Side-chain changes in an antibody Fv modelled against an SH3 domain-containing protein

Target, an SH3 domain-containing protein: MVQGGRSEDVSNTNDTVSLQDIPEGSKVRLRSGAIAEVTANPRDGGWLFIRFLEHPDDPSKVGEDDMAFCTDVLAIV

Starting Fv: VH: QVQLVQSGAEVKKPGASVKVSCKAFGYTFTDLVLHWVRQAPGQGLEWVGWIYPGNGLTKYAQKFQGRVTMTRDTSISTAYMELSRLRSDDTAVYYCARLIYYDPSIMLDVWGQGTMVTVSS VL: DIQMTQSPSSVSASVGDRVTIACRASQDIEYWLNWYQQRPGKAPQLLIYAASTLQSGVPSRFSGSGSGTDFTLTINSLQPEDFATYYCQQSEWFPVTFGGGTKLEIK

In silico complex, binder last:
Amino acid sequence: MVQGGRSEDVSNTNDTVSLQDIPEGSKVRLRSGAIAEVTANPRDGGWLFIRFLEHPDDPSKVGEDDMAFCTDVLAIV
Amino acid sequence: QVQLVQSGAEVKKPGASVKVSCKAFGYTFTDLVLHWVRQAPGQGLEWVGWIYPGNGLTKYAQKFQGRVTMTRDTSISTAYMELSRLRSDDTAVYYCARLIYYDPSIMLDVWGQGTMVTVSS
Amino acid sequence: DIQMTQSPSSVSASVGDRVTIACRASQDIEYWLNWYQQRPGKAPQLLIYAASTLQSGVPSRFSGSGSGTDFTLTINSLQPEDFATYYCQQSEWFPVTFGGGTKLEIK
């Protein structure tokens, strides 16, 4: 149940995920622990549009559309 | 010269609806998210929601869910925010602002001039 | 949501003074911190991004500093046009959130 930021992981250390080429339909893991499907990619590297597939803290978000900032995206899964 | 130009001031009675427009100039309207932010007299900035004009996706702050609708018309590069069932505490200046990523920052770099909405009987 | 706390809520100063405005985040936001200037009757305008980088056209008397949770906006040699309200805003975590503002009044 503990929610925490991973600010150290998103600093200027080059271990962030590059968003620019992630295809629509890809699955990503977010800092919240959620898994989401990429529904659109503006390809500017700043954010993705996503739909939640799993959300550990709030299952009612499953199926909801949202925007994920580059700082929120941990990995392609 | 990027610019966002909003519609003029509105005076409304409680229970009515208002629709504010925001026309974009100087960039590709469908490329960037627009935020709507309001400011009650003498108060700070309050996020209302965002729209992505590229596909029409929206997200609203919980406080406004069920009362706000954001739309756009890509043929005239214009976004709209409609707020229904107005009450006196909706009196505010409503701004549109574009969200941009400029590595390593995400920021609201261009703001419309604001639209004053006054709700009074 | 990330809470952004600004202090002071208002400050009175004279032309030529050095003014410092503080912003504190409720958790570590690294350098994902922006400052906006809002002159009376006008929309906010981006002043500083990434904690310390001046937006194009912003005079060099403005500077930003800090990282993590504690940030500062400094105005050196205050000018009459600097009479405004200043807002910090974080973009490390969605949704973006703003500080409550600091109103700078010219004596």

The target site comprised a hydrophobic strand surface (W47, F49, M67, F69) bordered by acidic E64–D66, the D44–G46 loop, R31 and a short helix, C70–D72. All structures and binding outcomes were computed, not measured. Numbering is sequential along each chain; antibody residues carry VH or VL, and unprefixed residues belong to the target.

The first variant combined VH P104L/VL F94S. The CDR-H3 proline had no stable target contact, while the CDR-L3 phenylalanine lay against M67 and F69. The pair was predicted to improve binding and became the current lead. Serine kept both contacts, leucine grazed V2 and R6, and VH V33 gained M67, although VL E92 lost a backbone hydrogen bond to R31. Neither change could be credited separately.

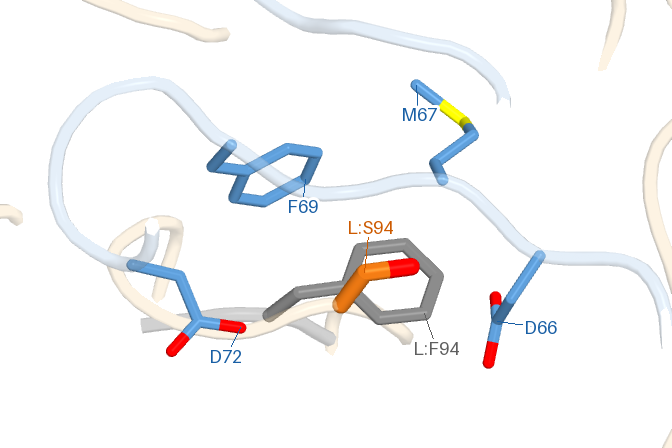
VL F94S near D66, M67, F69 and D72, with the old side chain gray, the new one orange and target residues blue. Throughout, dashed lines are the polar contacts of just the one model drawn; a bond that most other predictions lack is treated as absent in the text.

VH I106F replaced a CDR-H3 isoleucine touching R6, W47 and F69. It gave a poorer predicted binder. The ring additionally reached G46 and C70, but VH V33 lost F49 and VH L99 lost M67, suggesting that its bulk disturbed neighbouring packing.

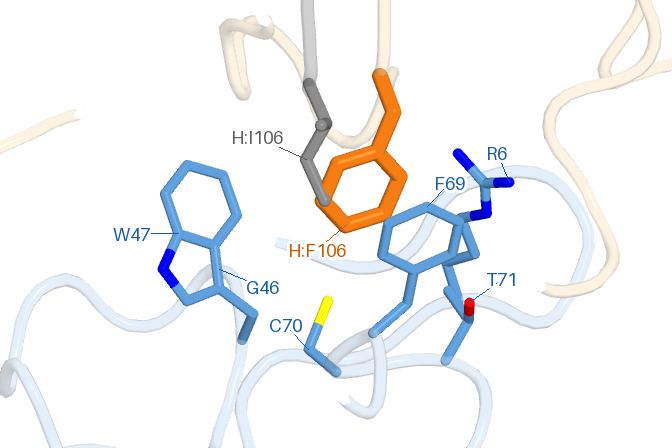
VH I106F with R6, G46, W47, F69 and C70.

VH Y52F/VL S94G altered a CDR-H2 tyrosine resting on F49 and the serine beside M67 and F69. Predicted binding fell sharply. Phenylalanine added P42, but glycine made no lasting contact, the Fv shifted, and VL E92 lost its backbone hydrogen bond to T71. Glycine may have loosened CDR-L3, though the missing tyrosine hydroxyl could also have mattered.

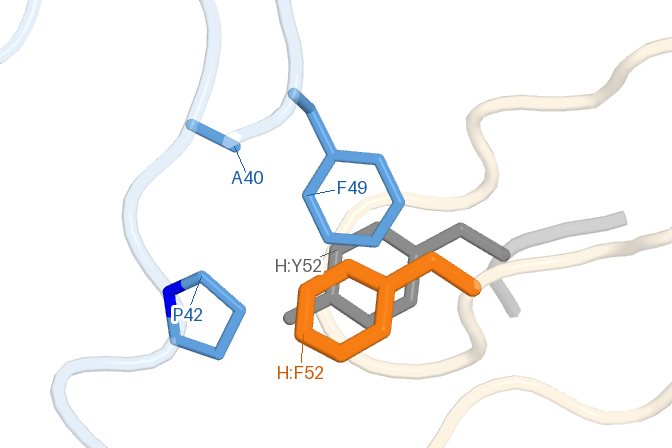
VH Y52F with A40, P42 and F49.

In VH Y101D/VL Y31A, the original CDR-H3 tyrosine covered D44–W47 and C70, whereas the CDR-L1 tyrosine only brushed V2 and R6. The changes were expected to hurt binding. Aspartate retained G46 and W47 but sat close to D44, and alanine had no steady partner. Charge repulsion and reduced loop coverage were plausible causes.

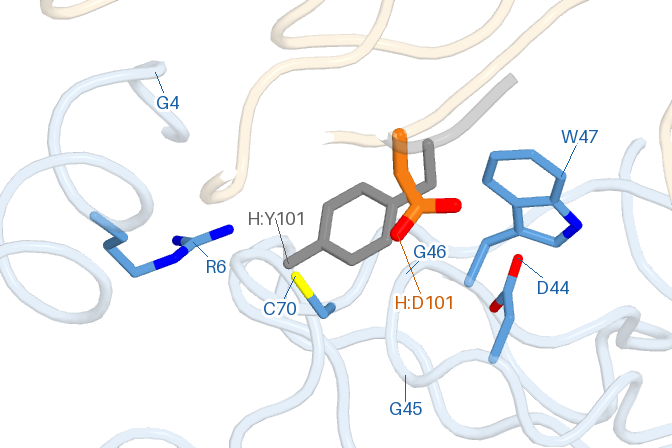
VH Y101D beside D44–W47 and C70.

VH L104K/VL W93S exchanged the leucine near V2 and R6 and a CDR-L3 tryptophan lying against R31 and D72. This was a better predicted binder, and both changes were carried forward. Lysine formed a salt bridge with D15, and serine hydrogen-bonded to D72. Either or both may have helped by giving a peripheral acid a polar partner.

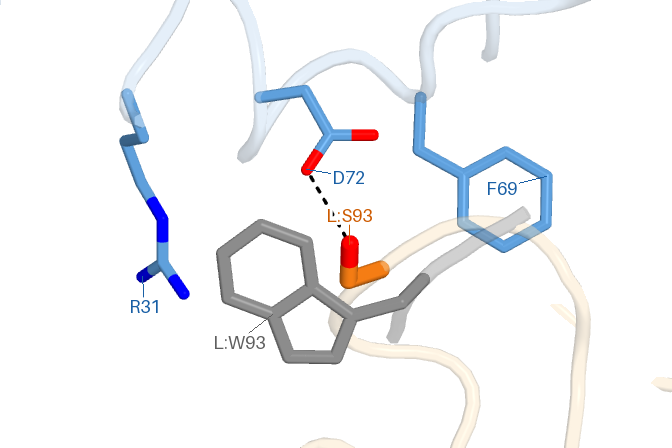
VL W93S with R31, F69 and D72.

VH L99D/VL S94R replaced the CDR-H3 leucine contacting W47, M67 and F69, together with the serine on F69. The pair was predicted to impair binding severely. No reliable binding arrangement emerged, so new contacts could not be assigned. Burying charges against the hydrophobic surface was probably costly.

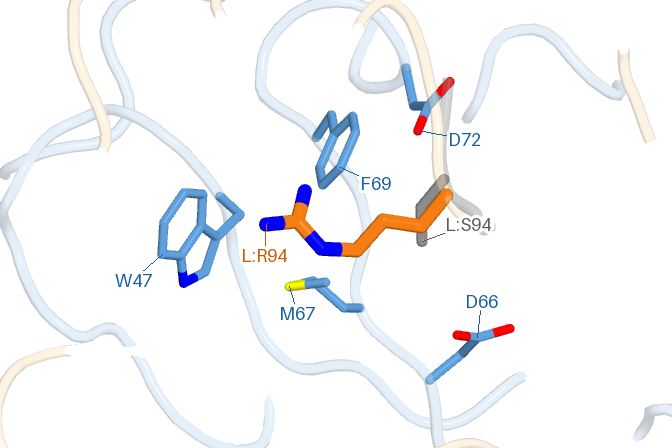
VL S94R, laid onto the earlier design's pose, with W47, D66, M67 and F69.

Before VH Y101L/VL S94W, the tyrosine lay along D44–G46 and hydrogen-bonded to T16, and the serine touched F69. The variant was a far poorer predicted binder. Leucine met G46 and W47, and tryptophan reached D66, M67 and F69, but the Fv moved: VH V33 and VH I106 lost W47, and VH L99 lost F69. The new contacts apparently came at the expense of central packing.

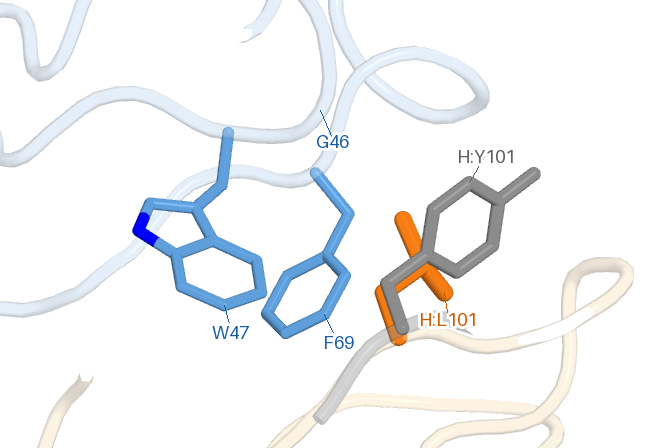
VH Y101L with G46, W47 and F69, the old binder laid onto the new pose.

VH Y101E/VH I106W changed the same tyrosine and the isoleucine against W47 and F69. A large loss of binding was predicted, and the complex could not be modelled with confidence. An acid near D44 and an oversized ring at the centre may both have contributed.

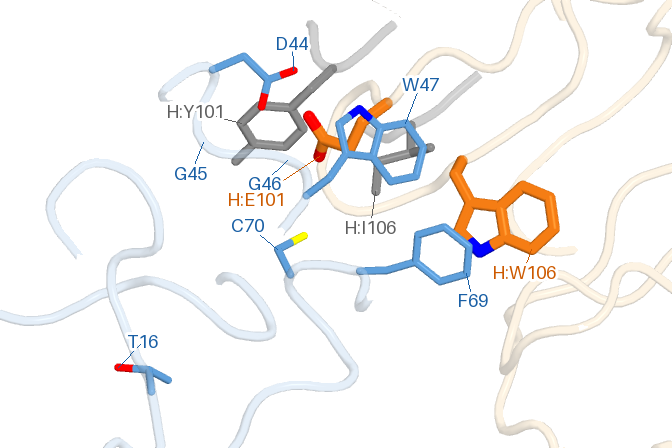
VH Y101E/VH I106W with T16, D44–W47 and F69.

VL E92F replaced a CDR-L3 glutamate that formed a salt bridge with R31 and held T71 through packing and a backbone hydrogen bond. This single change was expected to help binding and joined the current lead. Phenylalanine preserved the T71 interactions and rested against R31. A ring lying on the arginine seemed more useful here than a salt bridge, which must compete with water.

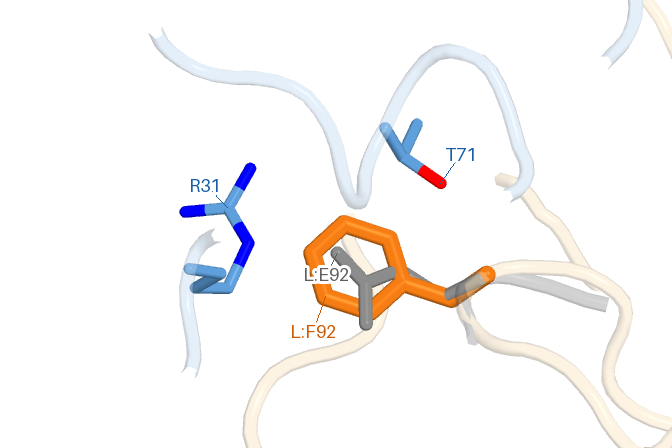
VL E92F with R31 and T71.

VH L99N/VH Y101S altered the leucine on W47, M67 and F69 and the tyrosine along D44–G46. Predicted binding was much weaker. Asparagine only skimmed W47 and M67, while serine touched W47 and hydrogen-bonded to D44. This bond and others gained elsewhere apparently could not make up for the lost nonpolar packing.

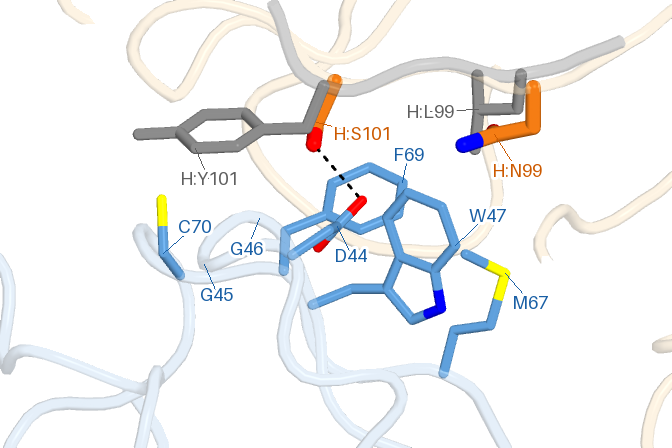
VH L99N/VH Y101S with D44–W47, M67 and F69.

VH L99F/VL S94F put rings in place of that leucine and the serine next to F69. The combination was predicted to impair binding. VH F99 kept the leucine's partners, and VL F94 added D66 and M67. The contacts did not explain the decline, although crowding was possible.

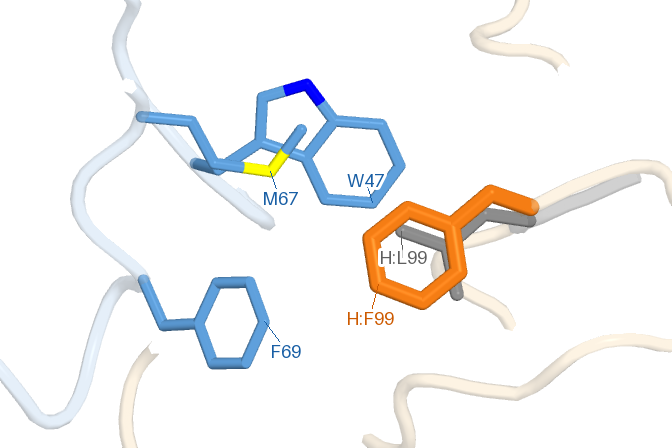
VH L99F with W47, M67 and F69.

VH I100V shortened a CDR-H3 residue in glancing contact with W47. Predicted binding was essentially unchanged, and the current lead was kept. Valine touched W47 just as lightly, suggesting that the extra methyl group contributed little.

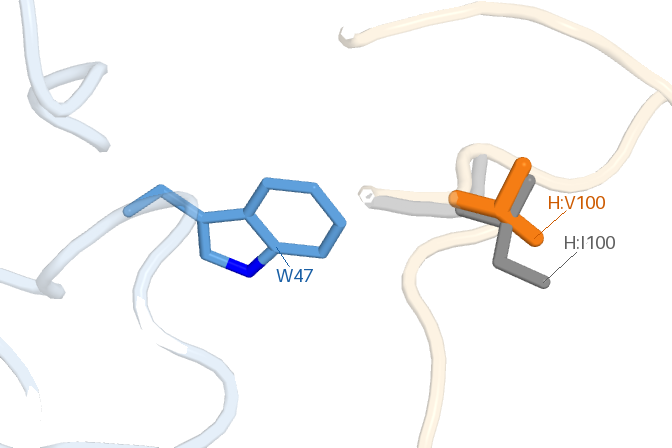
VH I100V beside W47.

VH L32N/VL S91Q changed a CDR-H1 leucine that grazed D44 and a CDR-L3 serine that grazed F69 and T71. It was expected to hurt binding greatly. Asparagine had no stable contact, glutamine only brushed F69, and VH L99 lost F69. One or both original residues may have supported the interface indirectly, by shaping a loop or leaving room for neighbours.

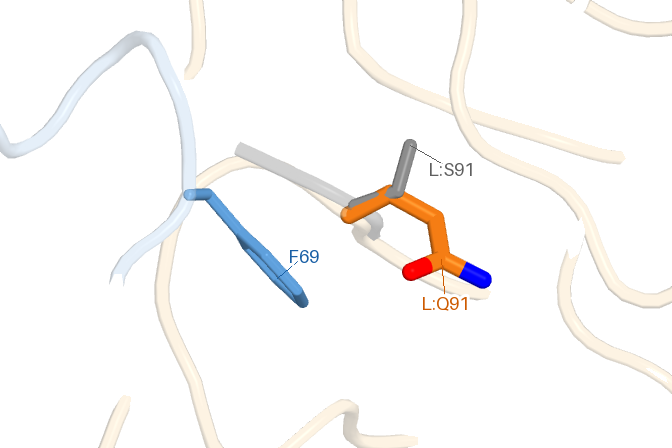
VL S91Q beside F69, the old binder laid onto the new pose.

VL W32Y/VL S94N replaced the CDR-L1 tryptophan on C70 and T71 and the serine on F69. The variant roughly matched the current lead in predicted binding and was not adopted. Tyrosine kept only T71, while asparagine contacted M67 and F69 and hydrogen-bonded to D66 and the M67 backbone. The changes may have offset each other, or each may have mattered little.

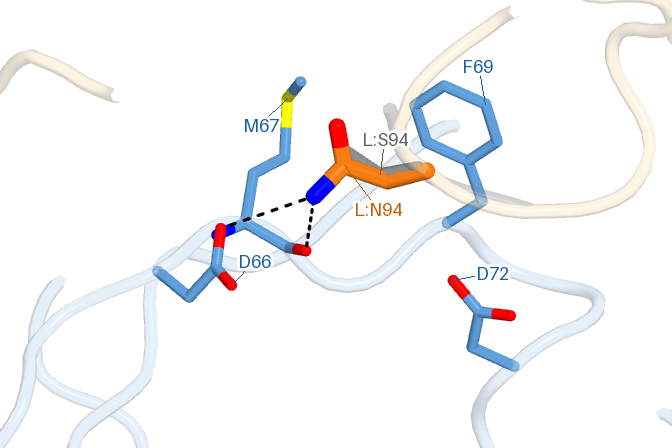
VL S94N with D66, M67, F69 and D72.

VH I106Q/VL S94G exchanged the isoleucine against W47 and F69 and the serine against F69. The result was a much poorer predicted binder. Glutamine kept both partners and hydrogen-bonded to the G46 backbone, but glycine scarcely reached M67 and F69, and the Fv shifted, shedding contacts with M67, D65 and C70. A polar group among aromatics, a looser CDR-L3, or both could have been responsible.

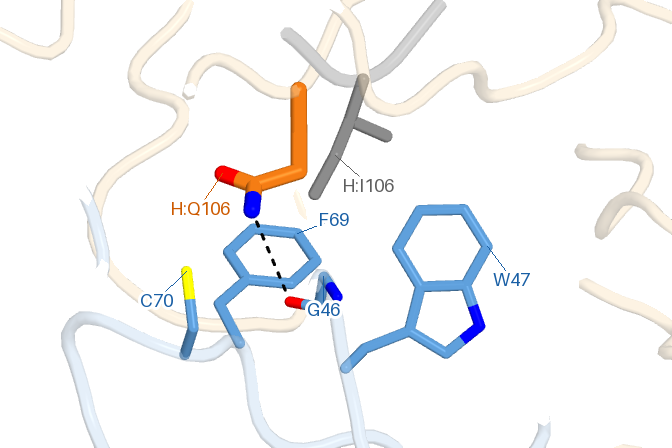
VH I106Q with G46, W47, F69 and C70.

VL V96Y enlarged a CDR-L3 valine seated against F69. This change alone was predicted to impair binding severely, leaving no dependable model of the complex. The space beside F69 was probably too small for tyrosine.

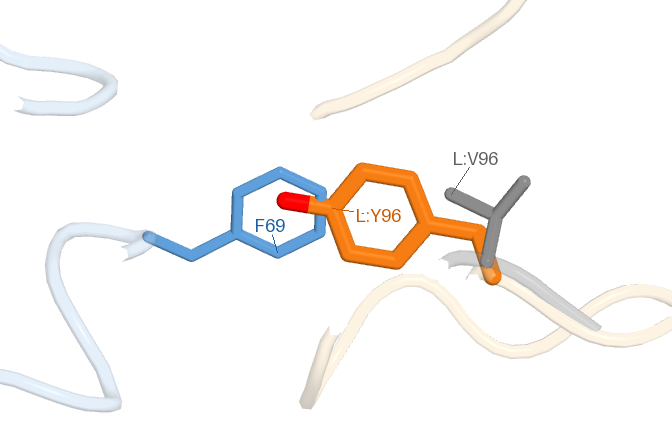
VL V96Y beside F69, laid onto the earlier design's pose.

VH Y101T/VL S93H changed the tyrosine along D44–G46 and the serine hydrogen-bonded to D72. Binding was expected to suffer. Histidine preserved that bond, but threonine touched only G46, and a shift of the Fv brought VH K59 near the like-charged K61. Reduced loop coverage was a likely contributor, though its effect was not isolated.

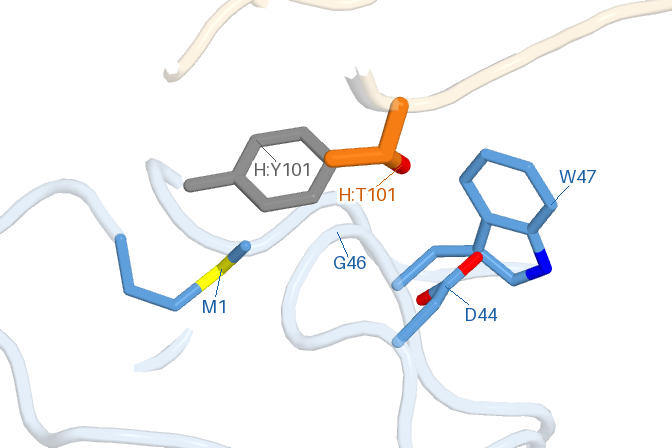
VH Y101T with M1, D44, G46 and W47, the old binder laid onto the new pose.

The best design carried VH P104K/VL E92F/VL W93S/VL F94S. It was a far better predicted binder than the starting Fv, with a confidently modelled interface.

Its sequence: VH: QVQLVQSGAEVKKPGASVKVSCKAFGYTFTDLVLHWVRQAPGQGLEWVGWIYPGNGLTKYAQKFQGRVTMTRDTSISTAYMELSRLRSDDTAVYYCARLIYYDKSIMLDVWGQGTMVTVSS VL: DIQMTQSPSSVSASVGDRVTIACRASQDIEYWLNWYQQRPGKAPQLLIYAASTLQSGVPSRFSGSGSGTDFTLTINSLQPEDFATYYCQQSFSSPVTFGGGTKLEIK

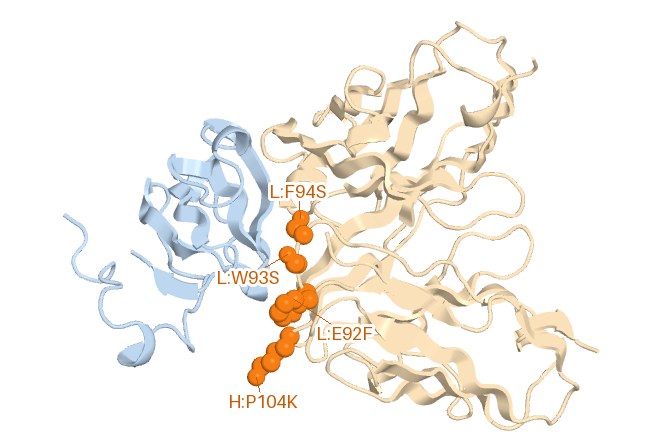
The whole final complex, with the target pale blue, the binder pale orange and side chains that differ from the start as orange spheres.

Overall, the predictions favored medium-sized aliphatic side chains against W47, M67 and F69, supplied by VH L99, VH I106 and VL V96, with the aromatic VH Y101 covering the D44–G46 loop. VH V33, VH W50, VH Y52 and VH L57 surrounded F49, VH K59 paired with E64 and D66, and VL W32 met the helix, though none of these was varied alone. At the rim, they favored phenylalanine at VL 92 against R31 and, on the evidence of paired changes, small polar residues at VL 93 and VL 94 and lysine at VH 104.

The predictions argued most directly against aromatic bulk at VH 106 and VL 96. Paired changes also cautioned against polar or charged residues at VH 99, any of the tested replacements for VH Y101, glycine or large residues at VL 94, and treating the lightly contacting VH L32 and VL S91 as freely replaceable. Added hydrogen bonds generally did not rescue predicted binding when packing on the hydrophobic centre was lost.